Minibinder mutations against a Pseudomonadaceae histidine phosphatase

The site on this histidine phosphatase posed a problem of mixed chemistry. It consisted largely of loops, where arginines, lysines and histidines lay among aspartates, prolines and a tryptophan, so a binder had to accommodate both signs of charge while covering nonpolar surface. All structures and changes in binding described here were computed, and none was measured.

Target sequence: MKTLYLVRHAKSSWDDPTLADHDRPLAKRGLRQLEEIGPWLAARGVRPQRLLCSTAARAQATARPLAEAMGYPPEAIDYQARLYACTPDALLAVIGEQPDDLQSLMLVGHNPELTELATRLGAGIEHMPTCAVVELVFASGRWAGIESQAPVQRLFHRPTRKRERKAGD

Starting 77-residue minibinder: RAKEYLEFLLKLLKERLGPEFTDEEDAKEFEKFLKYAKAILKSGDSPEAVKKVFRLLRDFLSDFDSPSLVRFLRKLI

The predicted pose of the binder on its target:
Amino acid sequence: MKTLYLVRHAKSSWDDPTLADHDRPLAKRGLRQLEEIGPWLAARGVRPQRLLCSTAARAQATARPLAEAMGYPPEAIDYQARLYACTPDALLAVIGEQPDDLQSLMLVGHNPELTELATRLGAGIEHMPTCAVVELVFASGRWAGIESQAPVQRLFHRPTRKRERKAGD
Amino acid sequence: RAKEYLEFLLKLLKERLGPEFTDEEDAKEFEKFLKYAKAILKSGDSPEAVKKVFRLLRDFLSDFDSPSLVRFLRKLI
């Protein structure tokens, strides 16, 4: 059994037009999304054996508090430039390189490649909003070629929409 | 020339998407995005700068609480 978690980084800020895209920080809304998703991951018992994260500032700022919520050591997060501004095929290559004794993997990355990958893997979603989590379970002994089979379990979770929160107030 | 067409497209999208931004905060975020996108286009006139702005536009618009806006995005890009 292989469990793959796909996480899109939390809402980022556009406030400073002089920043390179790689360096854009989270917005205040992004911090609120993390306050919701972190406890959800903890309550669900999400505990990936390995967490790979894009080097982008907004991805790192997403992964650290989520790792803390899951009880994953933040210093163990594996930051990879290959996950920044990449393709679904590049993501699949990273997944396929994982050792076969690894049973669970989390990737923190970006759209459009995460949405495209999730769709290709059979997640049954049209779009990953910021800070959304896709969980896919495959009946496979290997990470290589994971895309060749449908998941046996799938789950999609996202932060509360802005409109829904206002209605609940 | 591609830069000029993209700048026109961003202006047109602002006019068409204005009614979709019912929240003043969302409208302010769109103005900030436009400044960011224009800065990218000023630094270059390359096809890569145009592709980057389109990618960023998809990311930006998908962050708003509007399923209709997300569906509109997919038709546009």
């Amino acid at each position: 059994m292989k469990t793959l978690y796909l996480v899109r980084h939390a809402k980022s800020s556009w406030d400073d037009p002089t920043l390179a895209d790689h360096d854009r920080p989270l917005a205040k809304r992004g911090l609120r999304q993390l306050e919701e998703i972190g406890p959800w991951l903890a309550a669900r018992g999400v505990r990936p054996q390995r967490l790979l994260c894009s080097t982008a500032a907004r991805a790192q700022a997403t992964a650290r508090p989520l790792a803390e919520a899951m009880g994953y050591p933040p210093e163990a997060i594996d930051y990879q430039a290959r996950l920044y501004a990449c393709t679904p095929d590049a993501l699949l290559a990273v997944i396929g390189e994982q050792p076969d004794d690894l049973q669970s993997l989390m990737l923190v990355g970006h759209n459009p490649e995460l949405t495209e990958l999730a769709t290709r893997l059979g997640a049954g979603i049209e779009h990953m909003p910021t800070c959304a989590v896709v969980e896919l379970v495959f009946a496979s002994g290997r990470w290589a070629g994971i895309e060749s089979q449908a998941p046996v379990q799938r789950l999609f979770h996202r932060p509360t929409r802005k409109r829904e929160r206002k209605a609940g107030d | 020339r591609a830069k000029e067409y993209l700048e026109f497209l961003l202006k047109l999208l602002k006019e068409r998407l204005g009614p979709e931004f019912t929240d003043e905060e969302d409208a302010k975020e769109f103005e900030k995005f436009l400044k960011y996108a224009k800065a990218i286009l000023k630094s270059g006139d390359s096809p890569e700068a145009v592709k980057k702005v389109f990618r960023l536009l998809r990311d930006f618009l998908s962050d708003f609480d509007s399923p209709s806006l997300v569906r509109f995005l997919r038709k546009l890009i």

At the start, the binder's second helix lay along the target loop carrying W14 and P17, while its third helix reached target R8, K11 and P112. A script chose mutations in the binder, and each mutant was compared with its parent, the best design up to that point.

The first mutant was Y36->D + L56->F + F60->M. All three original residues rested on target W14, and Y36 also touched target P17 and R24 and hydrogen bonded to the backbone of L19 and D21. The mutant came out far behind in the prediction, with no reliable bound structure. Reshaping so much of the surface around the tryptophan was probably too disruptive, though no single mutation could be blamed.

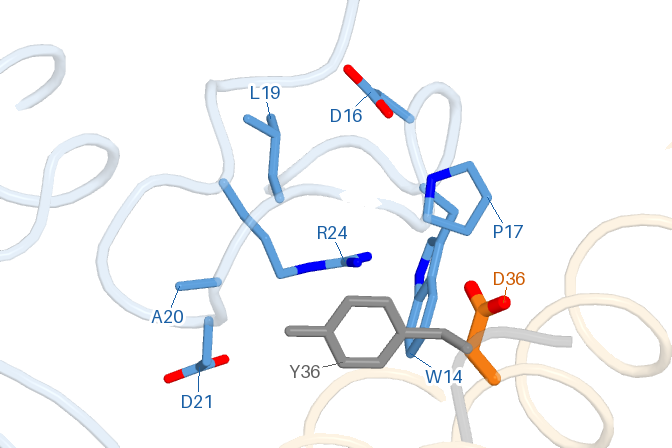
Y36->D near target W14, P17 and R24, with the old side chain gray, the new one orange and target residues blue. Each close-up shows one of several predicted models, with close polar atoms joined by dashes; a bond that most other predictions lack is treated as absent in the text.

R58->L replaced a binder arginine that only grazed target P112 and E116. The prediction was essentially unchanged. Leucine settled against P112, while binder D23 lost its salt bridges to target K162 and K166. These effects may have canceled, or both may have been minor.

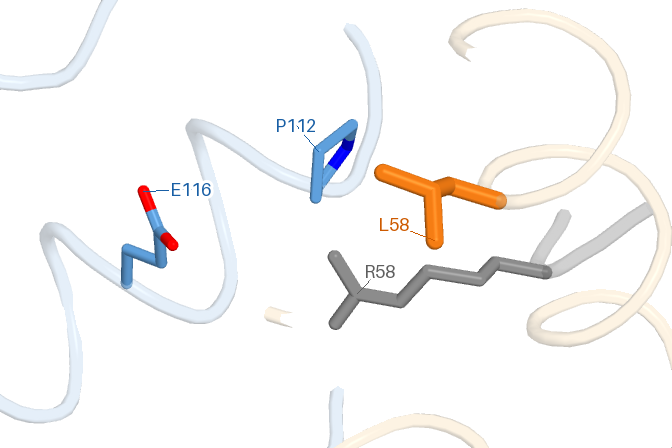
Binder R58->L beside target P112 and E116.

S66->R altered a loop residue with no lasting hold on the target. Mutant and parent came out level. The arginine found no steady partner either, which suggested a position outside the working interface.

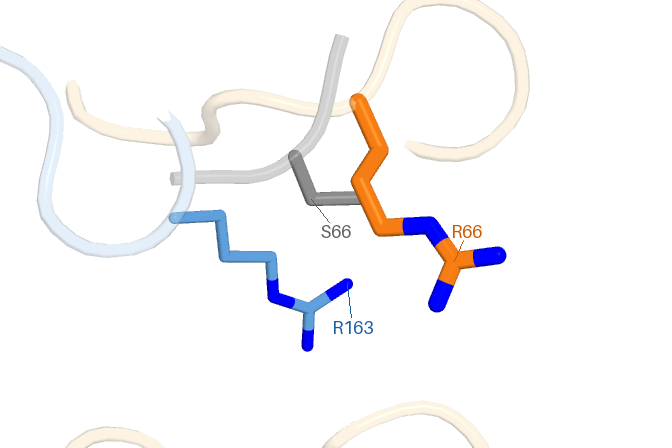
S66->R with target R163.

In K35->L + A39->G + R55->Q, the old K35 and A39 brushed target P17, and R55 lay on target P112 and paired with E113. The prediction hardly moved. None of the replacements kept a steady contact, so the arginine's salt bridge appeared dispensable.

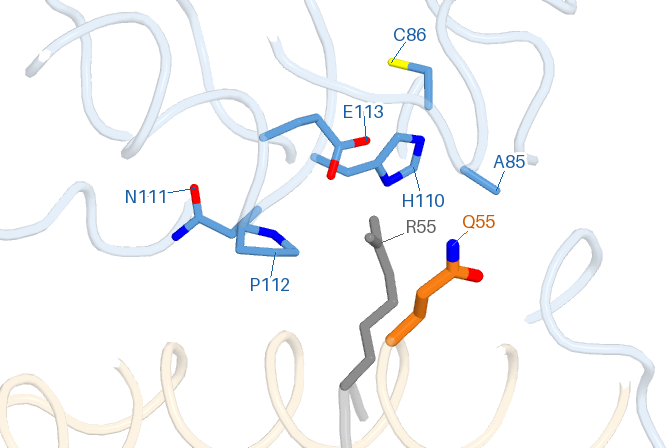
R55->Q near target A85, P112 and E113.

K52->Q + R55->V + D59->E also changed that arginine, together with K52, which skimmed target D21, and D59, which skimmed target R8 and N111. This mutant came out ahead in the prediction and became the parent. Q52 still scarcely reached D21 and V55 had no steady partner, but E59 hydrogen bonded to target H9 and formed salt bridges with the target's R24 and R58. An extra methylene plausibly carried the carboxylate into this basic pocket, despite the like charge of D21 nearby, although the three mutations were not separated.

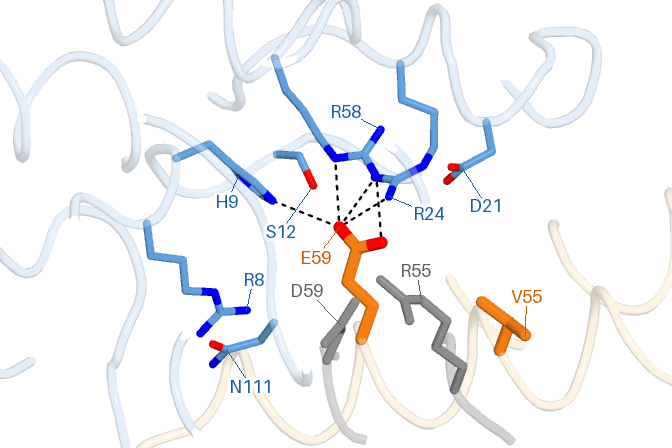
D59->E and R55->V, with target H9, D21, R24 and R58 among the residues drawn.

D23->S + D26->N + Y36->W removed acids that paired with target K162, and with K166 in the case of D23, and enlarged the ring lying on the target's W14 loop. It fell behind in the prediction. S23 and N26 made no steady contact, and W36 spread across the loop without the tyrosine's backbone hydrogen bonds. Lost charge pairing, a poor fit of the larger ring among its existing neighbors, or both could have been responsible.

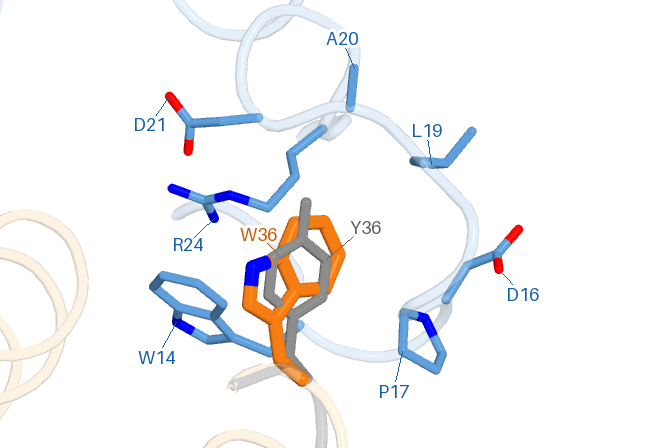
Y36->W against target W14, P17, L19 and R24.

The next mutant was E25->V + E59->D + F64->Q. In the parent, E25 paired with target K162, E59 occupied the basic pocket and F64 grazed target H127. It came out about even, and the parent stayed. V25 had no steady contact, Q64 brushed target K11, and D59 kept target R24 but lost H9 and R58. Binder R74 gained a salt bridge to target E126. Unless such gains masked a loss, the longer acid mattered less than its contacts had suggested.

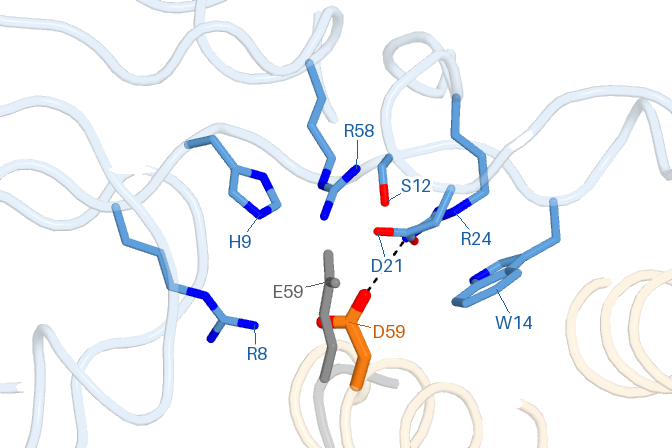
E59->D near target H9, R24 and R58.

D23->F + E25->H + Y36->W took away acids facing target K162 and K166, along with the tyrosine bonded to the loop backbone. The prediction put it far behind, and no dependable pose emerged. As in the earlier W36 mutant, part of the binder's acidic patch had gone too, so the tryptophan's own effect remained unclear.

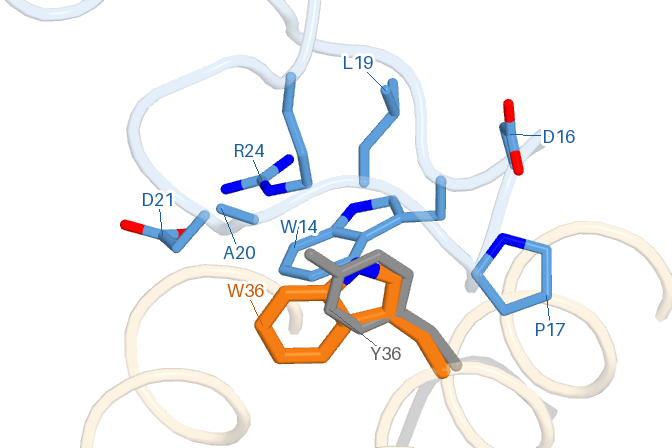
Y36->W beside the target loop from W14 to R24.

K28->E reversed a charge in the second helix, at a position without steady target contact. It made no appreciable difference to the prediction. The glutamate was equally unengaged, presumably too distant for its charge to matter.

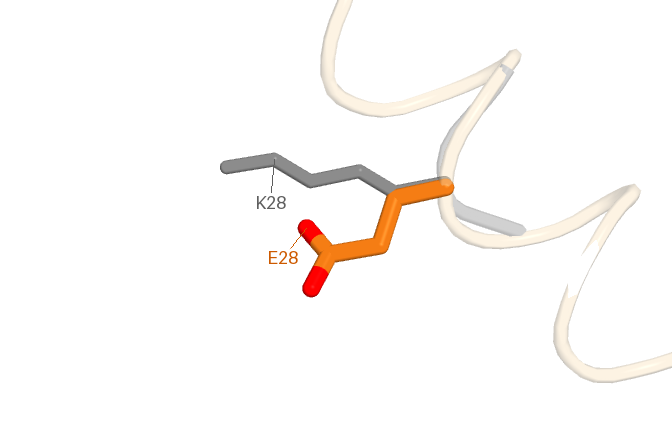
K28->E, with no target residue near enough to draw.

S62->Y + D63->N + F64->T changed the end of the third helix. S62 had hydrogen bonded to target R8 and H127, D63 had paired with target R8 and K11, and F64 had lightly touched H127. The mutant came out far behind and could not be placed reliably on the target. A bulky ring may not have fitted where the serine sat, and an amide could not replace the charge of D63.

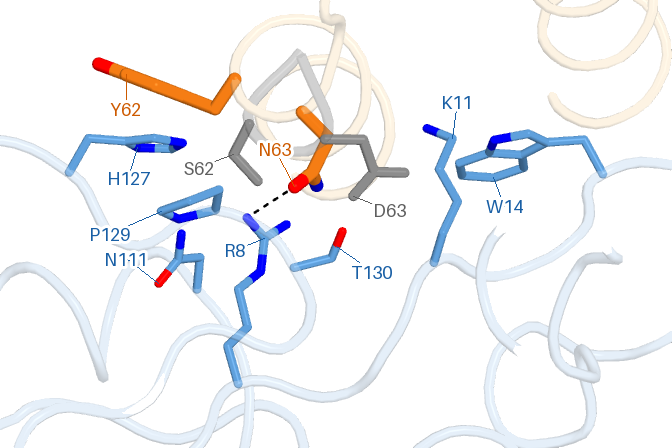
D63->N and S62->Y near target R8, K11, N111 and H127.

I40->Q replaced a second-helix isoleucine that had no steady contact with the target. The prediction placed it ahead, making it the new parent. Glutamine hydrogen bonded to the backbone of target P17 and L19, and binder A39 now rested on P17. With only one mutation, the gain belonged to Q40, whose amide probably satisfied exposed loop backbone groups that a hydrocarbon could not.

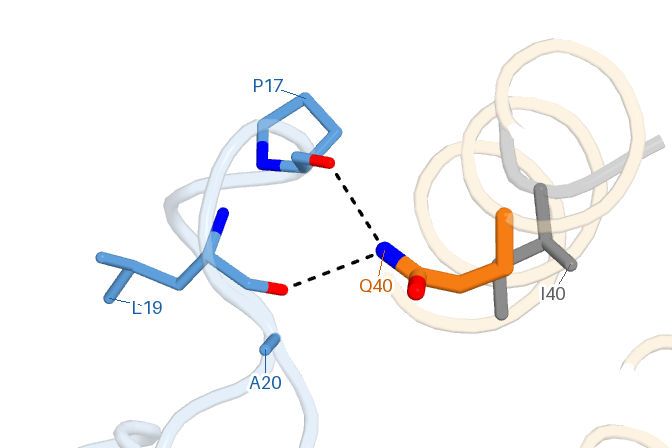
I40->Q beside target P17, L19 and A20.

A39->Y + R58->S + F60->W followed. In this parent, A39 touched target P17, binder R58 lay on target P112 and paired with E116, and F60 touched target W14. The mutant came out behind. Y39 extended to target T18, S58 kept P112 but not E116, W60 stayed on W14, and binder D65 lost its pairing with target R158. The missing salt bridges or crowding at position 60 might have outweighed the tyrosine's added contact.

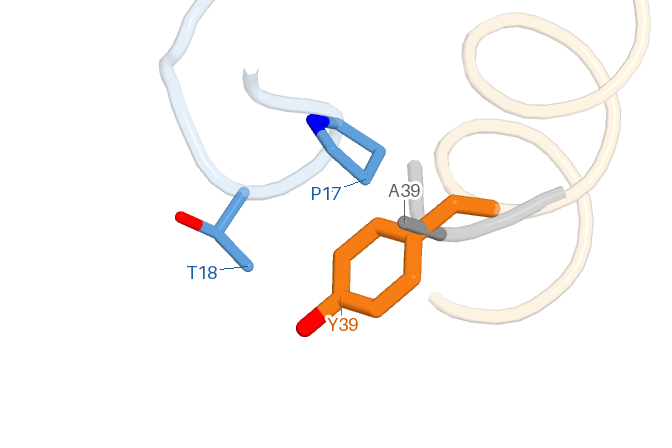
A39->Y with target P17 and T18.

Y36->I + L56->M + E59->K altered the ring on the target loop, a leucine touching target W14 and D21, and the acid in the basic pocket. It landed far behind in the prediction, without a trustworthy complex. Lysine would have faced the target's R24 and R58, a likely repulsion, and isoleucine offered neither the tyrosine's flat face nor its hydroxyl.

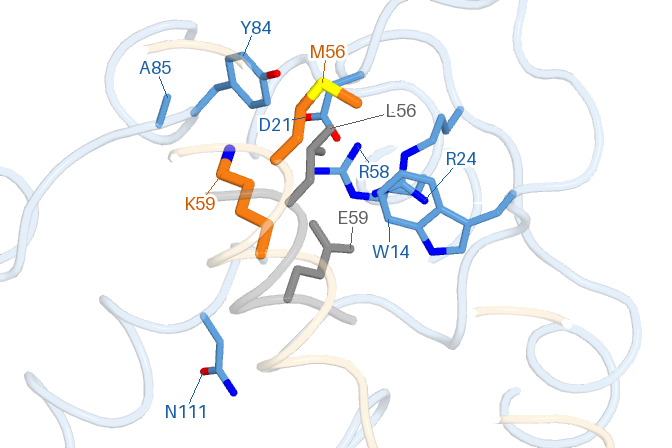
E59->K and L56->M near target W14, D21, R24 and R58.

In E25->R + K35->Q + Y36->L, the outgoing residues were an acid paired with target K162, a lysine grazing target P17, and the same tyrosine. This mutant also came out far behind. R25 found no partner and Q35 still only grazed P17. L36 touched target P17 and R24 but lost W14 and the backbone hydrogen bonds, and binder Q40 lost its bond to P17. The weakened grip on the loop was the likeliest cause, perhaps compounded by a positive charge near K162.

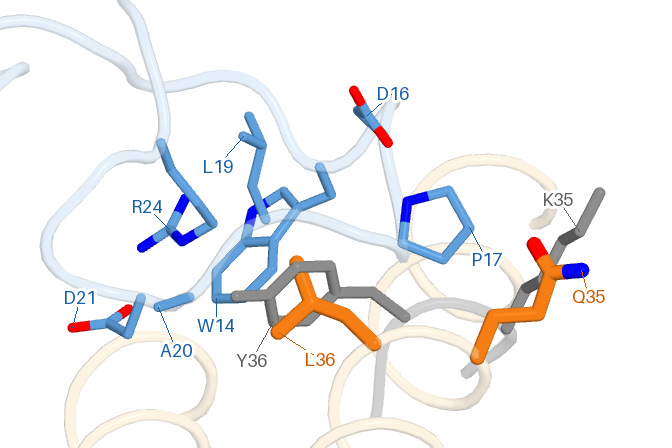
Y36->L and K35->Q along the target loop containing W14 and P17.

K35->F + A39->L + Q52->K enlarged two residues that touched target P17, K35 only faintly, and restored lysine where Q52 had no steady contact. The prediction left it behind the parent. F35 and L39 both lay on the proline, K52 remained unengaged, and binder L56 lost contact with target D21. These contacts did not clearly explain the decline.

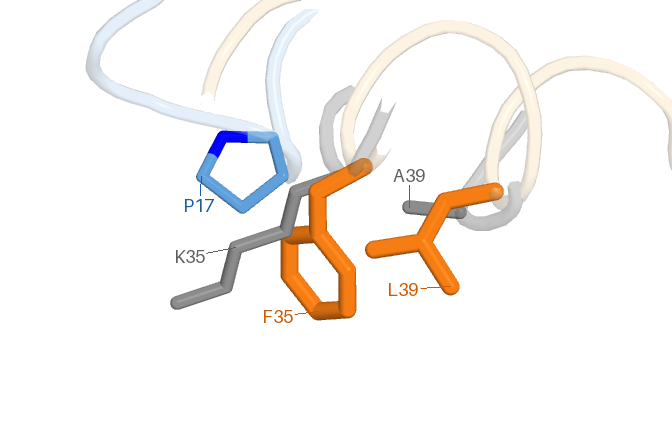
A39->L and K35->F around target P17.

E25->R + E59->V + D63->A removed acids paired with target K162, with the target's R24 and R58, and with target R8 and K11, respectively. It came out behind. The binder shifted on the target, V59 touched N111, and R25 and A63 had no steady contacts. The carboxylates had probably helped position the binder against this basic surface.

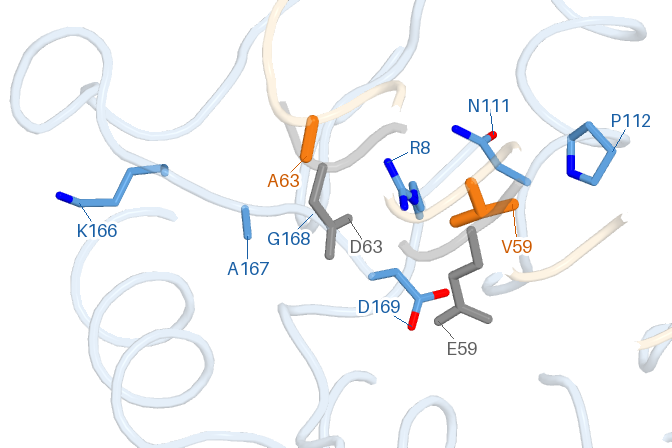
E59->V and D63->A, with target R8, N111 and P112 among the residues drawn.

E29->F + K32->Q + Y36->L changed a glutamate paired with target K11, a lysine paired with target D15, and the loop-binding tyrosine. The result was far behind in the prediction, with no credible pose. Every mutant with a nonaromatic residue at 36 had now fared very poorly, which pointed to the ring, although each had carried other mutations.

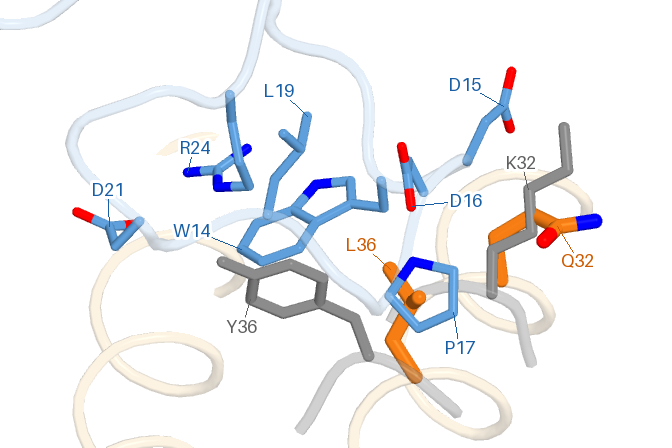
Y36->L and K32->Q near target W14, D15 and P17.

Y36->W + A39->Y + L56->G changed the tyrosine spanning the loop, the alanine on target P17 and the leucine on target W14 and D21. This mutant came out ahead in the prediction and replaced the parent. W36 lay against target W14, P17, D21 and R24 and hydrogen bonded to the L19 backbone, Y39 covered P17 and T18, and G56 made only faint contact. Binder Q52 reached the backbone of target D21 and V55 settled on target Y84 and A85, while binder D65 lost its salt bridges. W36 and Y39 had each appeared in mutants that fell behind with L56 present. Removing the leucine may have made room for the indole and let the third helix approach, but the earlier W36 mutants had also lacked acids retained here.

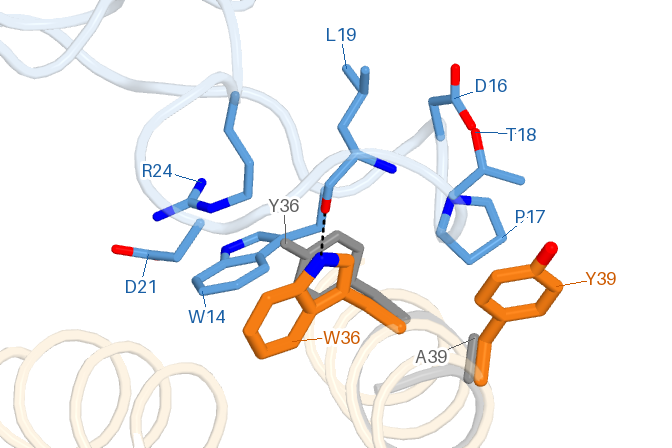
Y36->W and A39->Y against target W14, P17, T18 and L19.

That mutant was the best design overall, far ahead of the start in the prediction and with a confidently modeled interface. It carried Y36->W + A39->Y + I40->Q + K52->Q + R55->V + L56->G + D59->E.

Final sequence: RAKEYLEFLLKLLKERLGPEFTDEEDAKEFEKFLKWAKYQLKSGDSPEAVKQVFVGLREFLSDFDSPSLVRFLRKLI

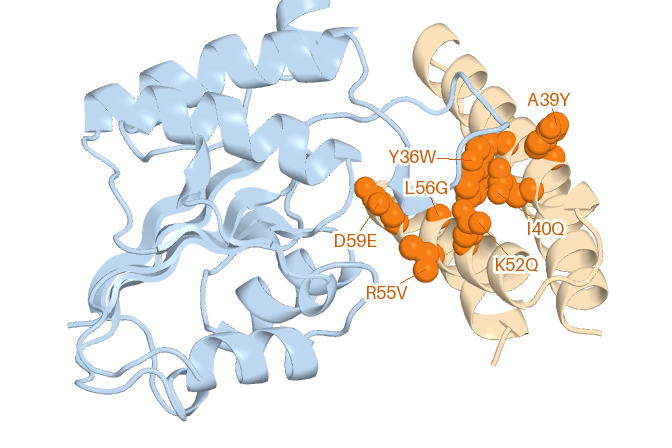
The final complex, with the target pale blue, the binder pale orange and side chains that differ from the start as orange spheres.

For this target, the predictions favored a binder that covered the W14 loop with aromatic rings and hydrogen bonded to its backbone. Binder position 36 called for tyrosine or tryptophan, the latter coming out ahead only alongside G56 and Y39. F33 and F60 completed the packing on target W14. Glutamine at binder position 40 was the only improvement traced to a single mutation.

Around that core, the predictions favored binder acids facing the target's basic residues: glutamate or aspartate at 59 toward R24, D63 toward R8, E29 toward K11, and D23 and D26 toward K162. Binder K32 complemented target D15, and a small polar residue at 62 suited the space by target H127. Binder positions 28 and 66 tolerated the substitutions tried, as did 55. The changes to avoid, all inferred from combined mutations, were a nonaromatic residue at 36, a basic or nonpolar one at 59, bulk at 62 and the removal of several interface acids at once.